# Shaping a minibinder for the RNA polymerase omega subunit

The target, bacterial DNA-directed RNA polymerase subunit omega: MARITVEDCLARIGDDNRFALVHLAVERIRQHRNGEPFLVEGKNKEIVMTLREIAAGKVSFDNIFDLPEQRRAQQEAEAAAATETEPENGEEAA

The starting minibinder, 86 residues long: SNFNKMKVYFVELNGNTVEIEIMYDDDEYRPEFLAIIFLSSGNIVGLEFYVDLKTGRIVLDPDSPAPEEIIELVLEAIEDFYRELQ

A model of the two together, with the target as the first chain:
Amino acid sequence: MARITVEDCLARIGDDNRFALVHLAVERIRQHRNGEPFLVEGKNKEIVMTLREIAAGKVSFDNIFDLPEQRRAQQEAEAAAATETEPENGEEAA
Amino acid sequence: SNFNKMKVYFVELNGNTVEIEIMYDDDEYRPEFLAIIFLSSGNIVGLEFYVDLKTGRIVLDPDSPAPEEIIELVLEAIEDFYRELQ
């Protein structure tokens, strides 16, 4: 059973940013519901997984709006790399 | 998800003030609440509740990692908020 370490969120956010944490979590949840993958592993409910992403430093105000574009760019790079490692030999014109 | 309705509750638990931030999504098929709870210890708890459309009751999403007294306190606040929205 995985437990979220909420003290780490406070260490990264600070006491005077409680409503900032709420808004960040809501925005990230919207992203997850639009298909963005969780950046931490585990089988927690959505709100808990989101808080863990923030506590781990993987989601912050510095990157929240860039994360979908960064994910798409990484997926395109991985797809391109996979294509280069699967050569097609069976129908060589010769 | 819309979570465009929000309310803050400050309640007492064992002589300490607890801040409960509640967000509500009135989705037609699965109305739900998200709660972020700031404990006096400095710890943060996140909980998800939904409205069971068959019974009309507000139900905690399973696998919640919170103590029962926190769950009960938050549920009471959510029920008050839901009643206000009706």

The site is largely helical. Target residues L21, V22, V26, I29 and I47 form a hydrophobic patch, bordered by the positive charges of R18, R30, R33 and K45. The binder covers it with four strands and nearby loops. Structures and binding changes alike come from computer prediction, not from laboratory measurement.

Each step mutates the baseline, meaning the best binder so far.

## The strands and their charged border

Q: What happens with E19A/L47P, on the binder's second and fourth strands?

A: Predicted binding is weaker. In the baseline, binder E19 forms a salt bridge with target R18, while binder L47 only grazes target I47. The variant cannot be placed reliably on the target. Alanine cannot make the bridge and proline tends to disrupt strands, so either mutation could be responsible.

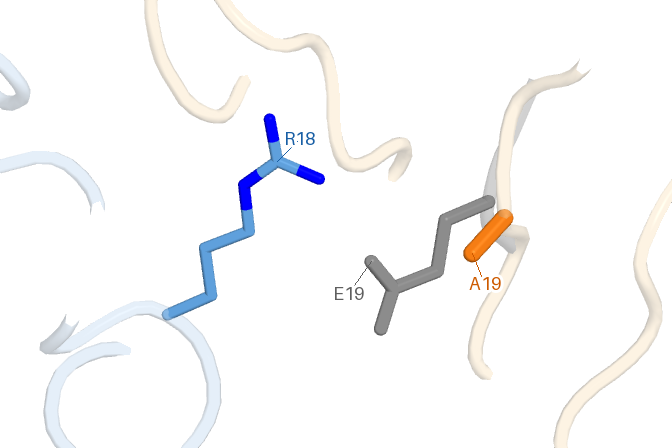
E19A near target R18, overlaid on the baseline pose, with the old side chain gray, the new one orange and the target blue. Here and below, any dashes link polar atoms that lie close in one sampled model; the text follows the consensus of the predictions, so the two can differ.

Q: How does N2D/F38V/N43H fare?

A: It is predicted to destabilize the complex. Binder N2 has a backbone hydrogen bond with target R30, binder F38 rests against target R18 and L21, and binder N43 has no lasting partner. No dependable arrangement emerges for the variant. Valine may leave a gap where the ring sits, but the three effects cannot be separated.

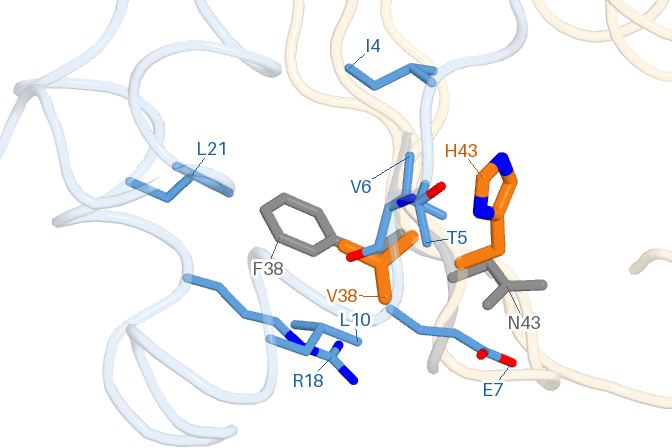
F38V and N43H overlaid on the baseline pose, near target residues including I4, V6, R18 and L21.

Q: What about reversing a charge on the fourth strand with E48R?

A: Predicted binding weakens, and the binder's placement becomes uncertain. Although binder E48 lies near the negative target E46, it leans on target K45 and I47 and hydrogen bonds to the backbone of target E46 and I47. Arginine cannot accept such bonds, which probably matters more than relieving the repulsion.

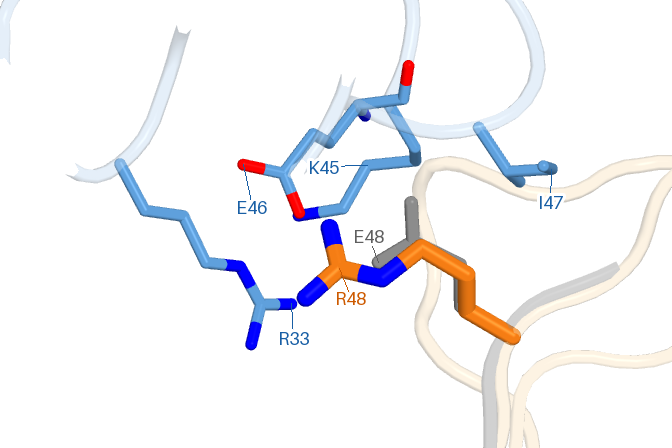
E48R overlaid on the baseline pose, with target R33, K45, E46 and I47.

## The loops and the fourth strand

Q: Where do the loop mutations N2Y/P62D/P65I lead?

A: This step is predicted to stabilize the complex and gives the new baseline. Binder Y2 keeps the backbone hydrogen bond with target R30 and adds packing against target R30 and R33, as aromatic rings often do with arginine. Neither proline has a steady target contact; afterward, binder D62 brushes target K45 and binder I65 still has none. Tyrosine is a plausible contributor, though it is not tested alone.

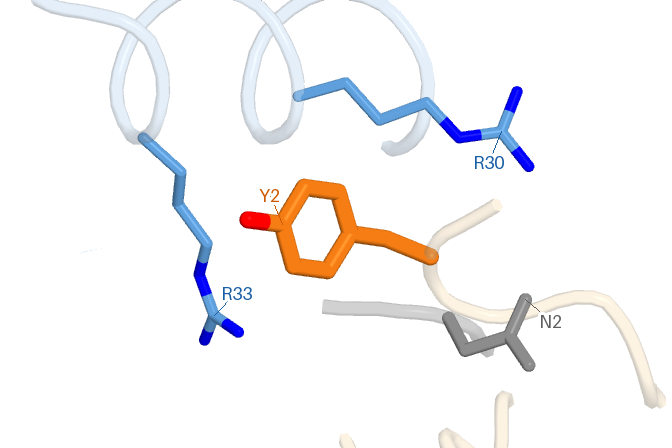
N2Y beside target R30 and R33.

Q: Next door in the same loop, what does F3R do?

A: Predicted binding is much weaker. Binder F3 lies against target I29 and R33, whereas the variant has no well-defined position. Arginine likely gives up hydrophobic packing while bringing a positive charge toward another.

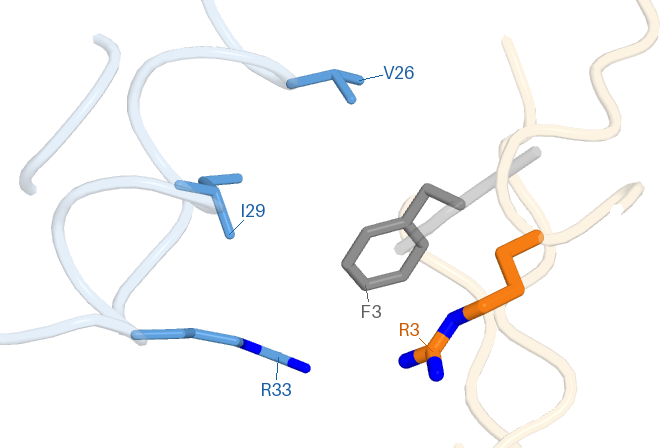
F3R overlaid on the baseline pose, with target V26, I29 and R33.

Q: What follows from Y2N/N43E?

A: Predicted binding is much stronger, and this becomes the baseline, with P62D/P65I retained. Restoring binder N2 gives up the tyrosine packing but keeps the backbone bond with target R30. Binder N43 only skims target R3, I4 and T5, while E43 settles against R3 and forms a salt bridge. That charge pair is the likely source of the gain, although the two mutations arrive together.

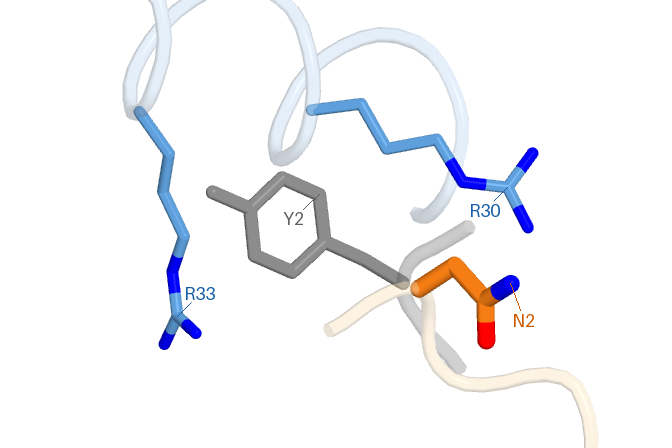
Y2N beside target R30 and R33.

## The second strand

Q: How does the complex respond to E21H?

A: The mutation is predicted to stabilize it and joins the baseline. Binder E21 contacts target V22; histidine keeps that contact and reaches target F19, which binder V8 now meets too. A largely neutral ring probably suits these nonpolar neighbors better than a carboxylate does.

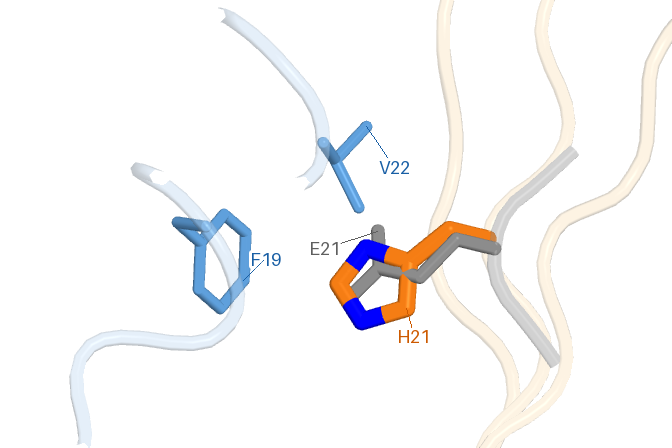
E21H with target F19 and V22.

Q: And E19M/D61E, on that strand and in a loop?

A: The pair is predicted to destabilize the complex greatly. Binder M19 lies against target R18 and F19 but gives up the salt bridge to R18. Binder D61 bridges to target K45, which the longer E61 hardly meets, and binder M6 loses target V26. The new packing apparently cannot repay the lost charge pairs.

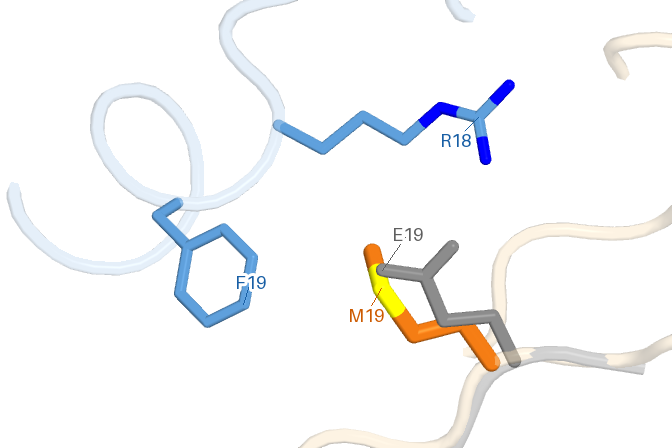
E19M with target R18 and F19.

## The third and fourth strands

Q: What is the effect of A35W, on the third strand?

A: Predicted binding is far weaker. Binder A35 makes only glancing contact with target I47, and with tryptophan no trustworthy complex is obtained. The large ring may simply not fit, since a light contact need not mean spare room.

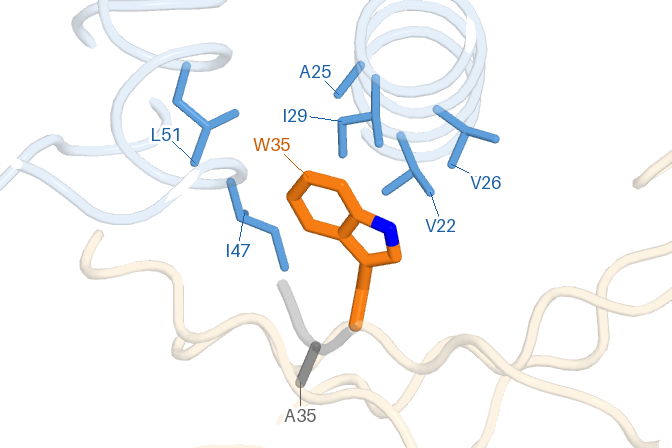
A35W with target V22, A25, V26, I29, I47 and L51.

Q: Back on the fourth strand, what does E48K bring?

A: It brings weaker predicted binding. Binder K48 does form a salt bridge with target E46, but it loses the glutamate's backbone hydrogen bonds and sits near the positive target R33. Binder D25 and D61 also lose their bridges to target R33 and K45, respectively. Together with E48R, this suggests that the glutamate's bonds outweigh its unfavorable neighbor.

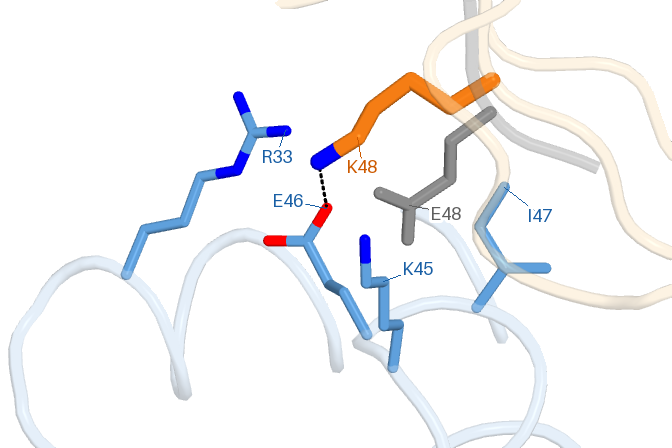
E48K with target R33, K45, E46 and I47.

Q: How does F38L/D61S compare with the baseline?

A: A large destabilization is predicted. Binder F38 spans target V6, R18, L21 and V22, of which leucine keeps only R18. Binder S61 lets go of target K45, and binder M23 loses target V22. Both the thinner hydrophobic cover and the missing salt bridge could contribute.

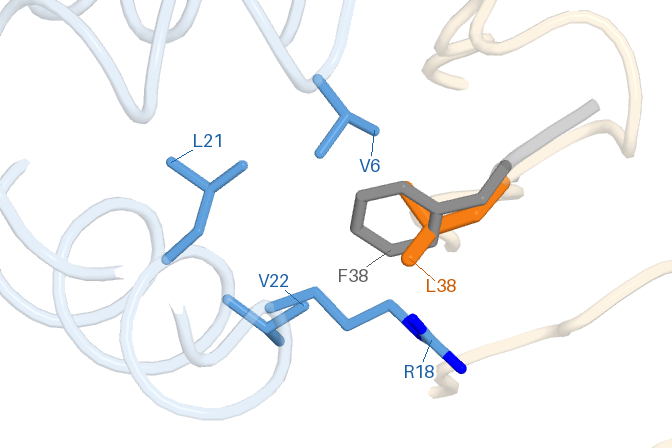
F38L with target V6, R18, L21 and V22.

Q: What about I36F, facing the hydrophobic patch?

A: Predicted binding is about the same, so the baseline keeps isoleucine. Binder I36 touches target V22 and I47, and phenylalanine adds target A25, V26 and L51. Elsewhere, binder F3 and L34 gain packing, but binder M6 loses target V26 and binder D25 loses its bridge to target R33. The gains and losses may cancel.

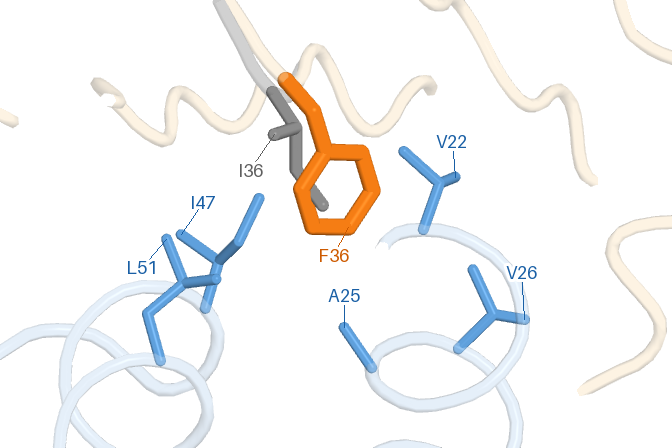
I36F with target V22, A25, V26, I47 and L51.

Q: What if the third strand carries E32W/I36M instead?

A: This is predicted to destabilize the complex substantially. Binder W32 trades a salt bridge with target R33 for packing against target V26, I29 and R33. Binder M36 keeps target V22 and reaches L21 and L51, but leaves I47. Binder N2 and F3 also lose their holds on target R30 and R33. Added hydrophobic contact seems a poor substitute for these interactions with the arginines, though neither mutation is isolated.

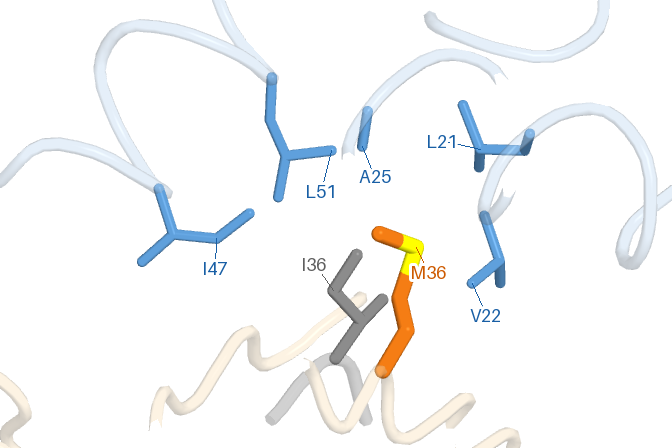
I36M with target L21, V22, A25, I47 and L51.

## Across the binding face

Q: What comes of E19A/M23Y/E43D?

A: Predicted binding is much weaker, with no reliable placement of the binder. In the baseline, binder E19 and E43 pair with target R18 and R3, and binder M23 covers target V22 and V26. Alanine removes a charge, aspartate shortens a reach and tyrosine adds bulk; any of these might be costly.

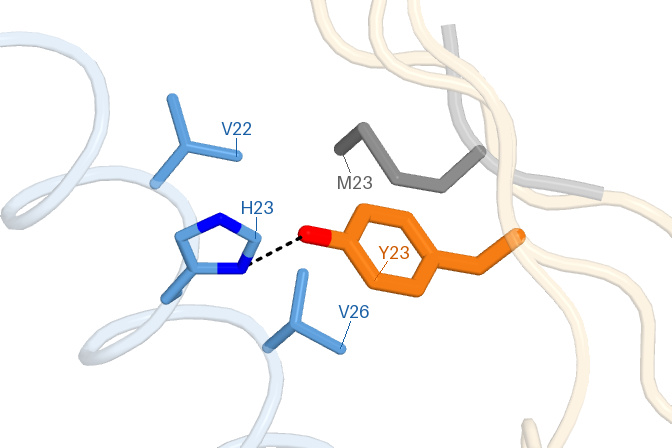
M23Y with target V22, H23 and V26.

Q: How does F3L/A35M/E48V turn out?

A: The combination is predicted to destabilize the complex sharply. Binder L3 meets target V26 instead of R33, and binder M35, like alanine, scarcely reaches target I47. Binder V48 loses the hydrogen bonds to the target backbone and most of the packing. That fits the earlier losses at binder position 48, without proving it the cause here.

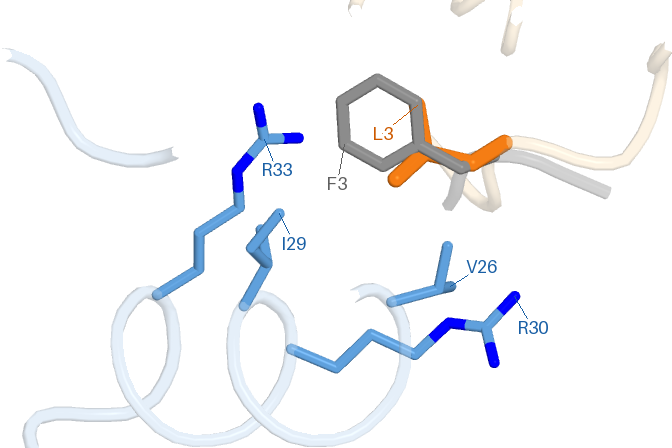
F3L with target V26, I29, R30 and R33.

Q: What does F38W/G46V do on the third and fourth strands?

A: It leaves predicted binding far weaker. Binder W38 holds target V6 and R18 but loses L21 and V22. Binder V46 presses against target A2 and I47, where glycine makes only faint contacts. Despite some gains elsewhere, binder N2, M6 and L34 lose target R30, V26 and I29, respectively. The added bulk may shift how the sheet sits.

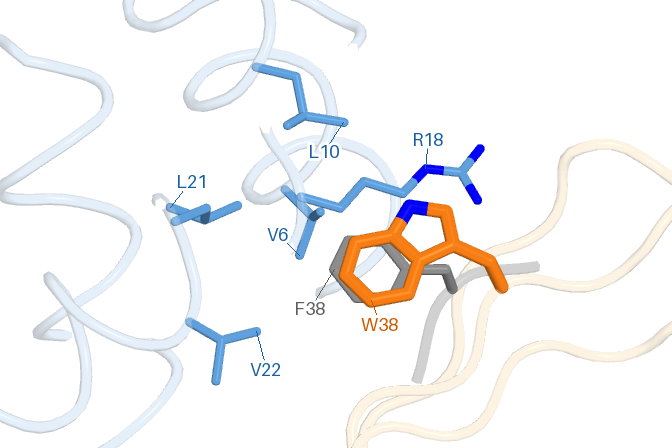
F38W with target V6, L10, R18, L21 and V22.

## The whole interface

The best design carries E21H/N43E/P62D/P65I. Its predicted binding is far stronger than that of the start, and its interface is modelled with confidence.

Its sequence: SNFNKMKVYFVELNGNTVEIHIMYDDDEYRPEFLAIIFLSSGEIVGLEFYVDLKTGRIVLDDDSIAPEEIIELVLEAIEDFYRELQ

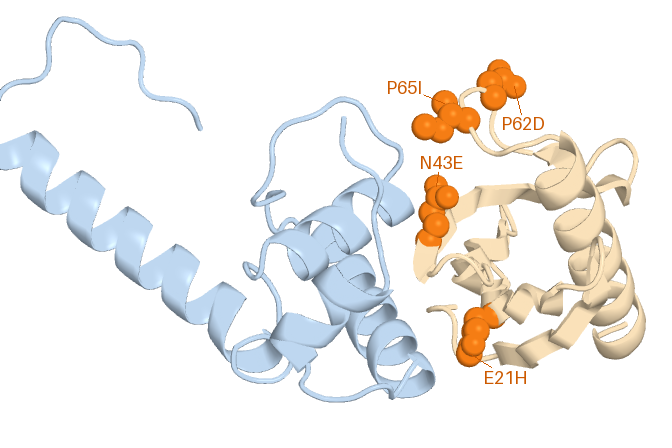
The final complex, with the target pale blue, the binder pale orange and the side chains that differ from the start as orange spheres.

The predictions favor a hydrophobic center of well-fitted side chains. Binder M6, M23, L34, I36, F38 and I44 cover the target's nonpolar surface, while binder H21 reaches target F19 and binder F3 rests on target R33. Binder position 36 accepts isoleucine or phenylalanine, but every variant replacing binder F3 or F38 has weaker predicted binding, although F38 never changes alone.

Around that center, the predictions favor acids facing the target's positive charges: binder E19 for target R18, D25 and E32 for target R33, E43 for target R3, and D61 for target K45. Binder E48 is favored as a glutamate bonded to the target backbone, and binder G42 and I44 pair backbone to backbone with target V6 and I4.

They disfavor positive charge at binder positions 3 and 48, tryptophan at 35, and combinations that trade the border's salt bridges for extra hydrophobic contact.